A histidine in a loop near the N-terminus marks the binding site on this bacterial ArsR family transcriptional regulator. The rest of the site is largely nonpolar, formed by helical surfaces and the C-terminal tail.

The target sequence is: MQLDPVIHAPVRLQIVALLAAADEAEFGFVRDQVGVSDSVLSKHASALEGAGYVEIRKGYIGKRPRTWLKLSLQGRRAYTLHVAALQTIVARSGLTLAPE

The starting binder is a nanobody (VHH): QVQLVESGGGSVQAGGSLRLSCAASGNGVLYIFMGWFRQAPGKEREGVAALFLLTNIKYYADSVKGRFTVSLDNAKNTVYLQMNSLKPEDTALYYCAALVISEAGSEDSGGLQLYWGQGTQVTVSA

Structure prediction before any mutation:
Amino acid sequence: MQLDPVIHAPVRLQIVALLAAADEAEFGFVRDQVGVSDSVLSKHASALEGAGYVEIRKGYIGKRPRTWLKLSLQGRRAYTLHVAALQTIVARSGLTLAPE
Amino acid sequence: QVQLVESGGGSVQAGGSLRLSCAASGNGVLYIFMGWFRQAPGKEREGVAALFLLTNIKYYADSVKGRFTVSLDNAKNTVYLQMNSLKPEDTALYYCAALVISEAGSEDSGGLQLYWGQGTQVTVSA
């Protein structure tokens, strides 16, 4: 198993992990949970979209523009494999435990 | 660059409780895994309880399930181990460990770094 270099960047990994726990998340919520600026989030979300891992949906609530982020099927698979690779690294370090 | 500071060890009678703490400090890192390991004299180090932070999944050794609880205070980057119903067999040096990703880390390791605390002694008398 190998680490996915697009996912492994700290900010992008935080975005993907958050989206893996949610069906879809509004841009501002993701920004606040990850703790980055609008511009930093936009840059990393675009990189994830370019890799096919994140879908960006733009729309409105009333007249107010809104942006949503969602992990694609490809992104969810890539994240699952990335987590498995991290768990393998943990196991090789003598940190073998059974999940609950 | 990351430091792990353990506290809360000590001596207790069987059936007693202790709470271990591990405060993690360091800039520019993402914590992936934090947990507790122990080593008794003459034995290999073993995993006790841990959190995989990306999934919020908790892990426990079979020997401690139902007695020990691992938890995390995200605001303080502090992992706790609540140890209840302690047995003499739990006597060991308890280590905190953290696996982190650093932007400044080696590209050969994918930026992954494993840190260990110095350990805190837990002694459970019959």

Numbering is sequential along each chain and follows no antibody scheme. At the start, the binder's CDR3 meets that histidine, target H8, while CDR1 and CDR2 cover helical residues including target L13, V83, L86 and V90. Binder residues 58 to 60 lie along the tail. All structures and binding effects described here come from computation, and none has been measured in the laboratory. Each step changes the baseline, meaning the best binder so far.

Step 1 changes F to T at position 52, L to Y at position 54 and Y to K at position 59. F52 rests on target V83, L86 and Q87, L54 on target L13, and Y59 on target L97, A98 and P99. The binder bearing these changes is predicted to underperform the baseline by a wide margin. It cannot be placed reliably on the target, and the loss cannot be assigned to any one change.

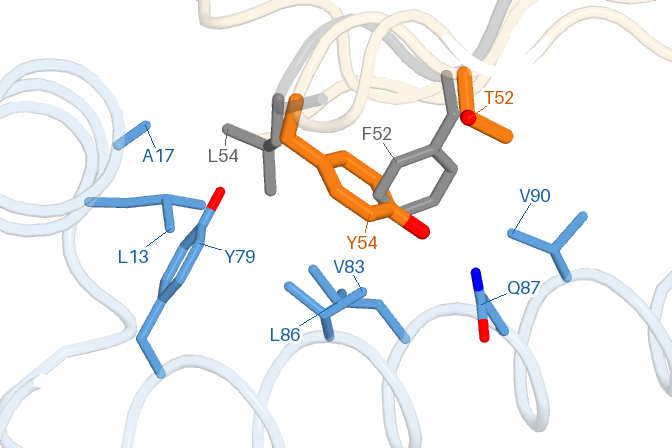
L to Y at position 54 and F to T at position 52 near target L13, V83 and L86, with old side chains gray, new ones orange and target residues blue. Throughout, dashed lines are the polar contacts of just the one model drawn; the text goes by what most predictions agree on, which may be fewer bonds.

Step 2 changes Y to M at position 59, where the tyrosine lies against target L97, A98 and P99. Applied to the baseline, this change is roughly binding-neutral in the prediction and is not kept. M59 touches only target L97, and binder K58 loses its backbone hydrogen bond with target E100, suggesting that the outer tail contacts contribute little.

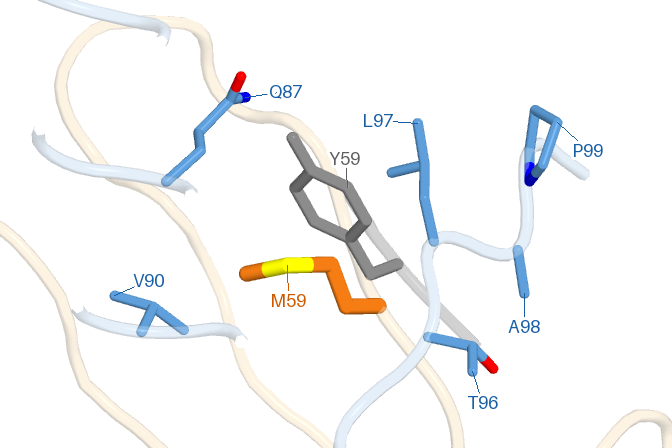
Y to M at position 59, beside target L97, A98 and P99.

Step 3 changes I to H at position 32, F to L at position 33 and I to L at position 101. I32 grazes target L13 and L86, F33 contacts target V90 and L95, and I101 contacts target H8 and P10. When introduced into this binder, the set severely impairs predicted binding. No dependable pose emerges. A polar histidine facing two leucines is one possible cause.

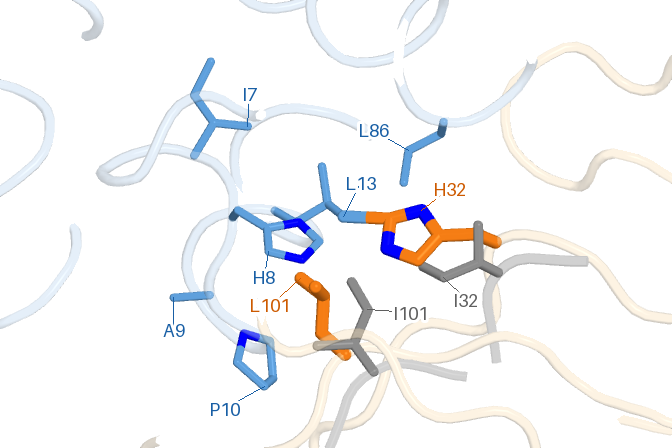
I to L at position 101 and I to H at position 32, with target H8, P10, L13 and L86.

Step 4 changes F to I at position 52, whose ring covers target V83, L86 and Q87. The resulting binder is expected to bind less avidly than the baseline. Its placement is uncertain, but a smaller, branched side chain probably cannot span this helical face as the ring does.

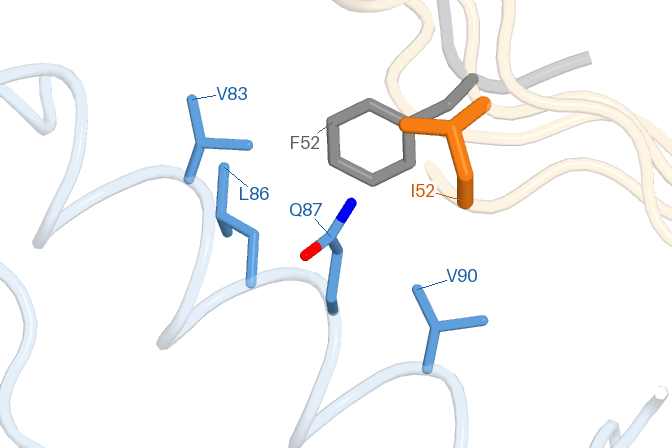
F to I at position 52, facing target V83, L86, Q87 and V90.

Step 5 changes I to L at position 32, L to V at position 54 and L to R at position 112. I32 brushes target L13 and L86, L54 meets target L13, and L112 sits among target H8, L86 and I89. With these changes on the binder, computed binding is sharply down against the baseline. The modelled complex is unreliable. Burying a charge at position 112 could be costly, although that change is not isolated.

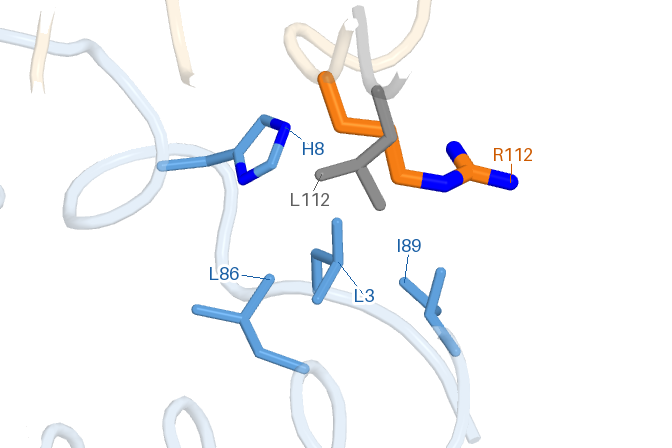
L to R at position 112, among target L3, H8, L86 and I89.

Step 6 changes I to E at position 32, F to W at position 52 and Y to K at position 59. I32 lies just within reach of target L13 and L86, F52 covers target V83, L86 and Q87, and Y59 follows target L97 to P99. The computed verdict on this variant is strongly detrimental. No clear binding arrangement is found. New charges beside nonpolar surfaces and a bulkier ring may each contribute.

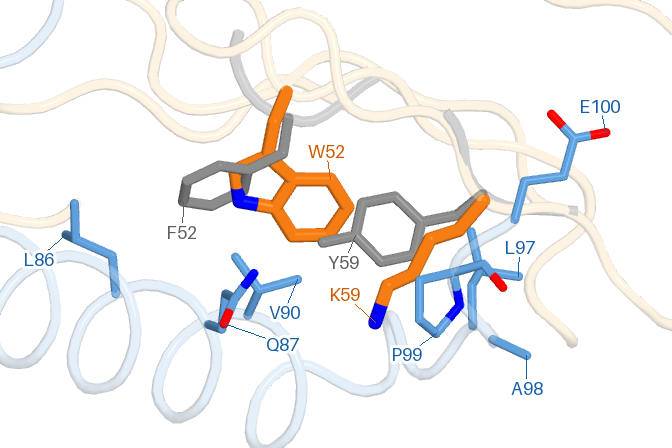
F to W at position 52 and Y to K at position 59, laid onto the earlier design's pose near target L86, Q87, V90 and L97.

Step 7 changes L to G at position 54, removing the side chain that meets target L13. The binder bearing glycine is predicted to fall far short of the baseline. Its pose is unresolved, but lost nonpolar contact and a more flexible CDR2 are both plausible reasons.

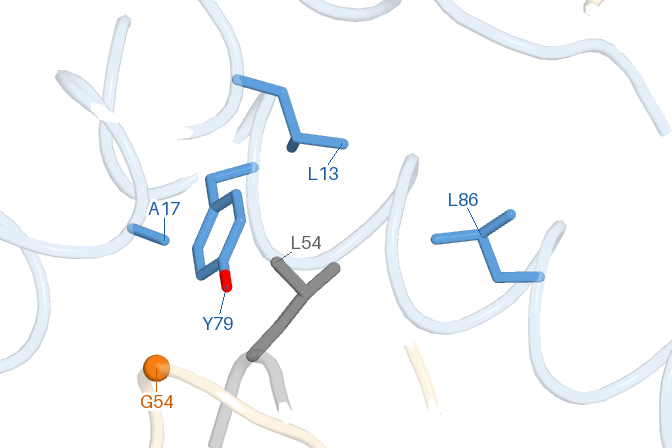
L to G at position 54, near target L13, A17, Y79 and L86.

Step 8 changes I to N at position 32, which only skims target L13 and L86. Applied to the baseline, this change strongly disfavors binding in the model. There is no trustworthy pose, and such light contacts do not explain so large an effect. The isoleucine may support the shape of the binder's loops, or its surroundings may not tolerate a polar amide.

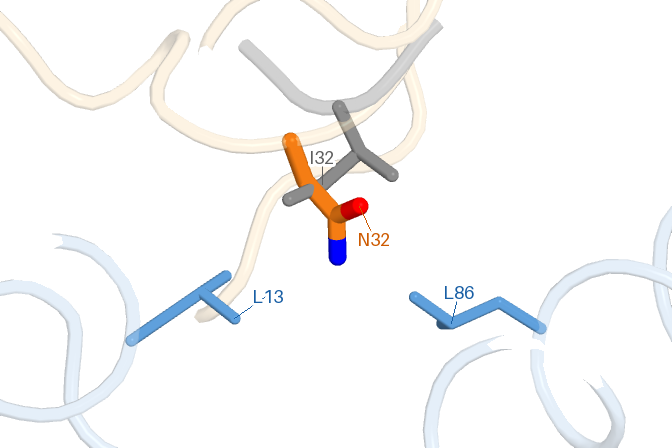
I to N at position 32, opposite target L13 and L86.

Step 9 changes I to L at position 101, which contacts target H8 and P10. When introduced into this binder, the change improves predicted binding, and it enters the baseline. L101 keeps both contacts and adds target A9. Leucine branches one carbon farther from the backbone, which probably fits this turn of the target better. The same change is therefore unlikely to explain the loss in step 3.

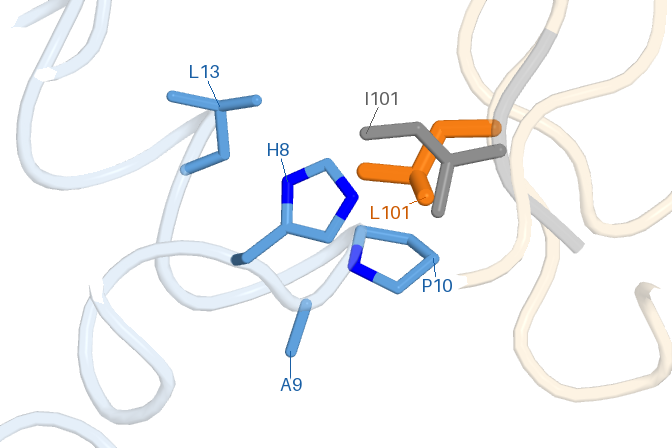
I to L at position 101, against target H8, A9, P10 and L13.

Step 10 changes F to D at position 52, L to V at position 54 and L to Y at position 99. F52 lies on target V83, L86 and Q87, L54 meets target L13, and L99 grazes target I89 and V90. This binder is expected to bind less avidly than the baseline. V54 contacts target L13 and Y79, and Y99 contacts target I89, V90 and S93, but D52 merely brushes target Q87. Losing the ring at position 52 likely outweighs the added contacts.

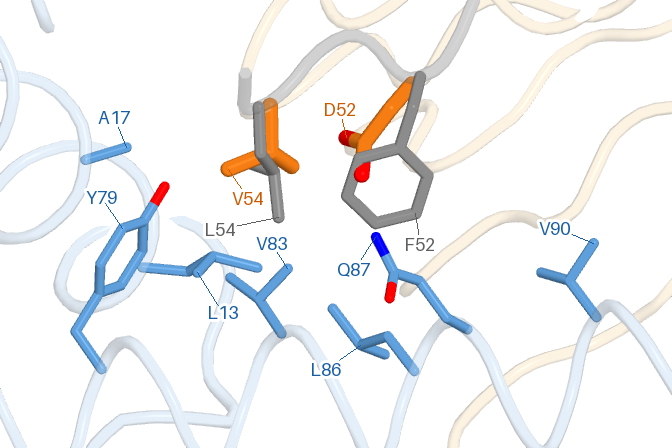
L to V at position 54 and F to D at position 52, with target L13, Y79, V83 and Q87.

Step 11 changes L to Y at position 114, which leans on target L95. With tyrosine on the binder, computed binding is up against the baseline, and the change is carried forward. Y114 retains target L95 while both touching and hydrogen-bonding to target S93. A ring tipped with a hydroxyl seems suited to this partly polar helix end.

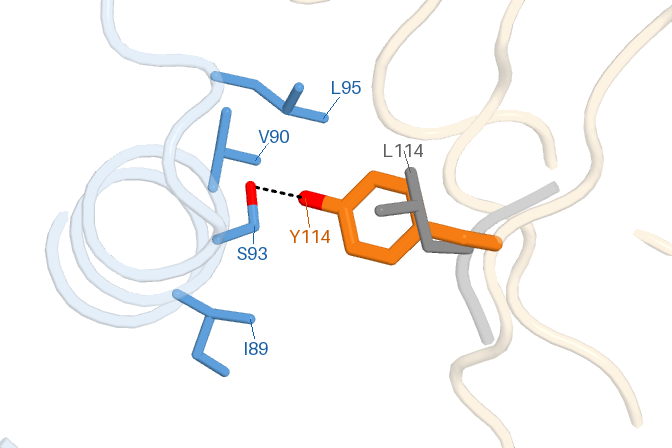
L to Y at position 114, beside target I89, V90, S93 and L95.

Step 12 changes I to L at position 32, L to I at position 101 and E to R at position 103. I32 now rests on target L86, L101 on target H8, A9 and P10, and E103 on target P10. The variant's predicted verdict is highly detrimental. L32 keeps its contact, I101 loses target A9, and R103 scarcely reaches target P10. Reversing step 9 probably accounts for part of the drop.

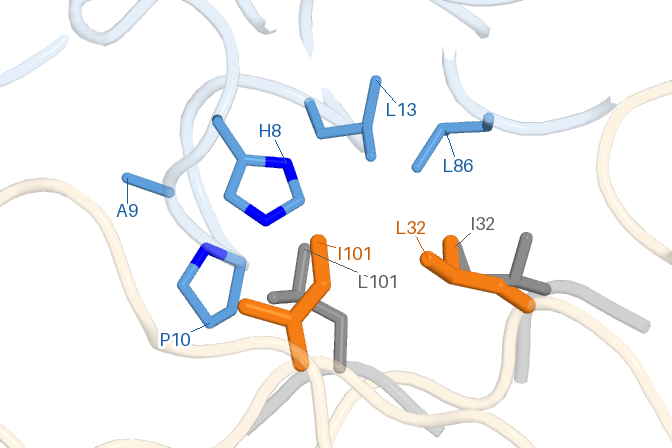
L to I at position 101 and I to L at position 32, with target H8, A9, P10 and L86.

Step 13 changes E to D at position 107, a CDR3 residue without persistent target contact. The binder bearing aspartate is predicted to perform much like the baseline, which stays in place. D107 also makes no lasting contact, so shortening the side chain while keeping its charge presumably matters little.

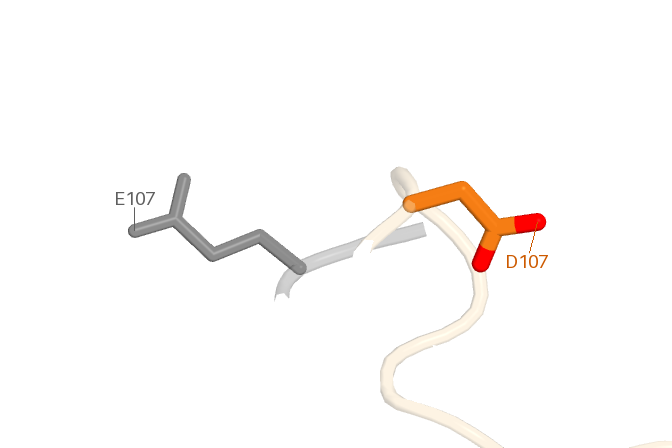
E to D at position 107, with no target residue close enough to draw.

Step 14 changes L to Y at position 54, next to target L13. Applied to the baseline, this change disfavors modelled binding. Y54 contacts target A17 instead, and binder F52 loses target V83. The larger ring appears to fit poorly and to disturb its neighbor.

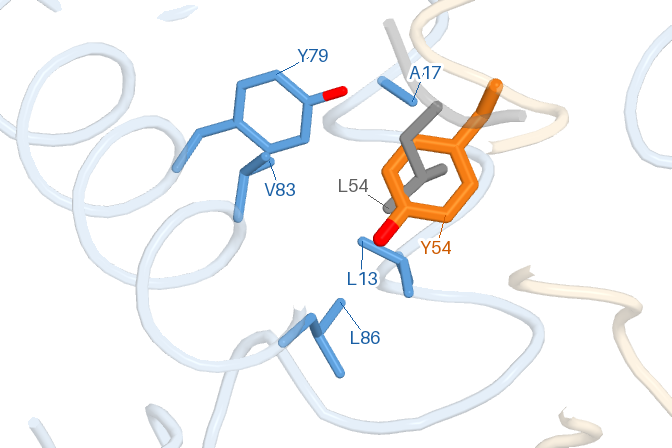
L to Y at position 54, near target L13, A17, Y79 and V83.

Step 15 changes L to M at position 101, which covers target H8, A9 and P10. When introduced into this binder, methionine impairs predicted binding. M101 trades target A9 for L13, and binder Y59 gains a hydrogen bond to target Q87. Both isoleucine and methionine miss target A9, suggesting that leucine's shape matters beyond its hydrophobicity.

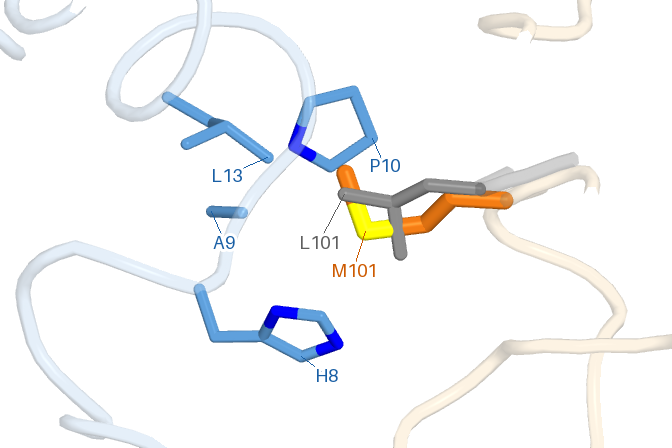
L to M at position 101, against target H8, A9, P10 and L13.

Step 16 changes L to A at position 30, F to L at position 33 and S to V at position 102. In the baseline, L30 contacts target L13 and Q14, F33 contacts target V90, and S102 skims target P10. This binder is expected to bind more avidly than the baseline, and all three changes are kept. A30 retains only target Q14, while L33 and V102 keep their predecessors' contacts. Binder V29 gains a backbone hydrogen bond to target Q14, binder L101 reaches target L13, and binder L54 moves from target L13 to V83. Smaller CDR1 side chains may let the loops settle differently, although no single change can be credited.

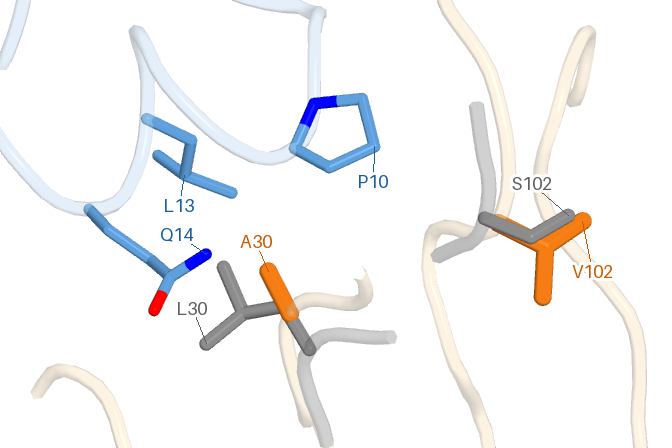
L to A at position 30 and S to V at position 102, near target P10, L13 and Q14.

Step 17 changes A to S at position 30, L to I at position 101 and G to S at position 105. A30 touches target Q14, L101 spans target H8, A9, P10 and L13, and G105 grazes target H8. With this set on the binder, predicted binding is far down against the baseline. S30 shifts to target P10, I101 loses target A9 and L13, and S105 has no stable contact, while binder L54 regains target L13. Poorer packing at position 101 is again a likely contributor.

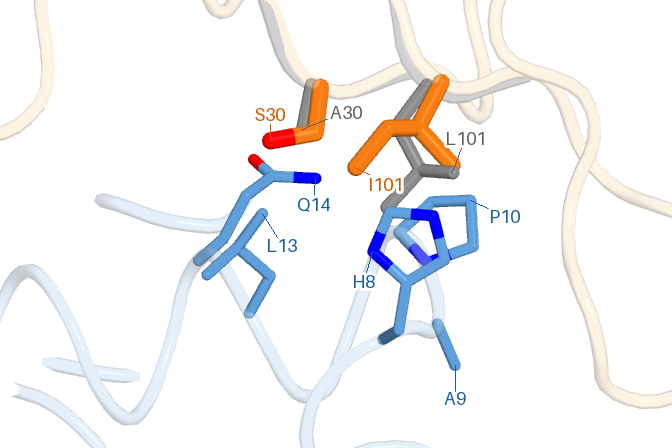
L to I at position 101 and A to S at position 30, with target H8, A9, P10, L13 and Q14.

Step 18 changes L to M at position 54, Y to S at position 59 and L to P at position 101. L54 meets target V83, Y59 follows target L97 to P99, and L101 covers target H8, A9, P10 and L13. The computed verdict is severely detrimental. The binder shifts, with M54 touching target L13, Y79, V83 and L86, S59 leaving the tail, and P101 missing target A9. Binder F37 moves from target L95 to L97. Backbone hydrogen bonds form from binder G28 and G111 to target Q14 and H8, respectively, while those from binder V29 and K58 disappear. Proline may distort CDR3 in a way that new contacts cannot offset.

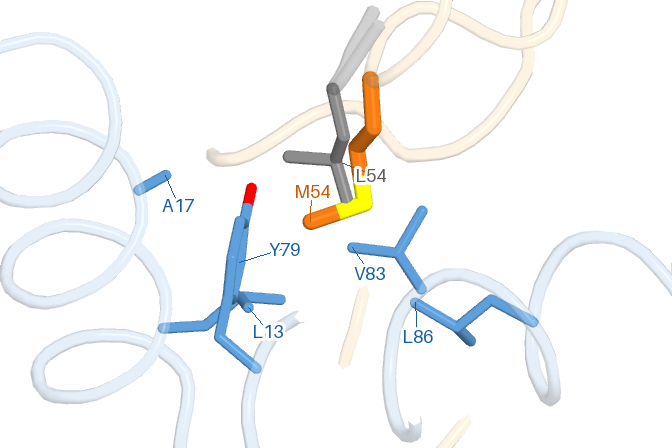
L to M at position 54, among target L13, Y79, V83 and L86.

Step 19 changes G to F at position 28, Y to K at position 59 and D to N at position 108. G28 and D108 lightly touch target P10 and L3, respectively, and Y59 lies along target L97 to P99. This binder is expected to bind less avidly than the baseline. F28 reaches target V36, K59 keeps only target L97, and N108 has no lasting contact. Binder L33, Y114 and W116 gain contact with target L95, but binder K58 and Y60 lose their backbone hydrogen bonds to the tail, and Y60 leaves target E100. Loosening the tail more extensively than in step 2 may contribute, though the changes are not separated.

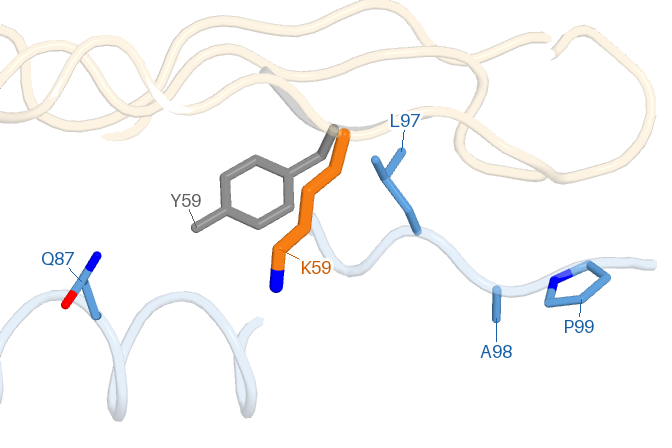
Y to K at position 59, beside target Q87, L97, A98 and P99.

The best design is the baseline reached in step 16, which has a confidently modelled interface and is predicted to bind far better than the start. It carries L to A at position 30, F to L at position 33, I to L at position 101, S to V at position 102 and L to Y at position 114.

Its sequence is: QVQLVESGGGSVQAGGSLRLSCAASGNGVAYILMGWFRQAPGKEREGVAALFLLTNIKYYADSVKGRFTVSLDNAKNTVYLQMNSLKPEDTALYYCAALVLVEAGSEDSGGLQYYWGQGTQVTVSA

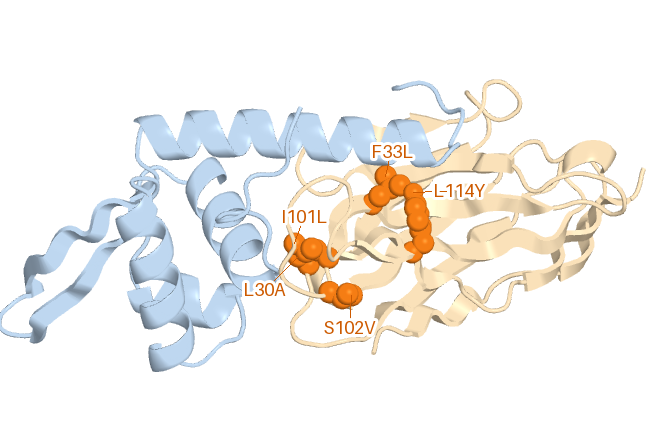
The whole final complex, with the target pale blue, the binder pale orange and side chains that differ from the start as orange spheres.

For this target, the predictions favor closely fitted nonpolar side chains bordered by backbone hydrogen bonds. Binder position 101 prefers leucine to isoleucine or methionine against target H8, A9, P10 and L13, while binder L112 bridges target H8, L86 and I89. Position 52 favors phenylalanine across target V83, L86, Q87 and V90, flanked by leucine at position 54 and isoleucine at position 32. Binder L33 and F37 cover target V90 and L95. Binder A30, L33 and V102 are favored as a group, accompanied by a backbone bond from V29 to target Q14. Tyrosine is preferred to leucine at position 114, although its bond to target S93 is not among the final contacts. Binder residues 58 to 60 pair with the tail, where methionine is tolerated at position 59.

The predictions argue against a polar residue at position 32, loss of the ring at position 52, and glycine or tyrosine at position 54. New charges facing the target's nonpolar surface also appear best avoided, though that evidence comes only from combined changes.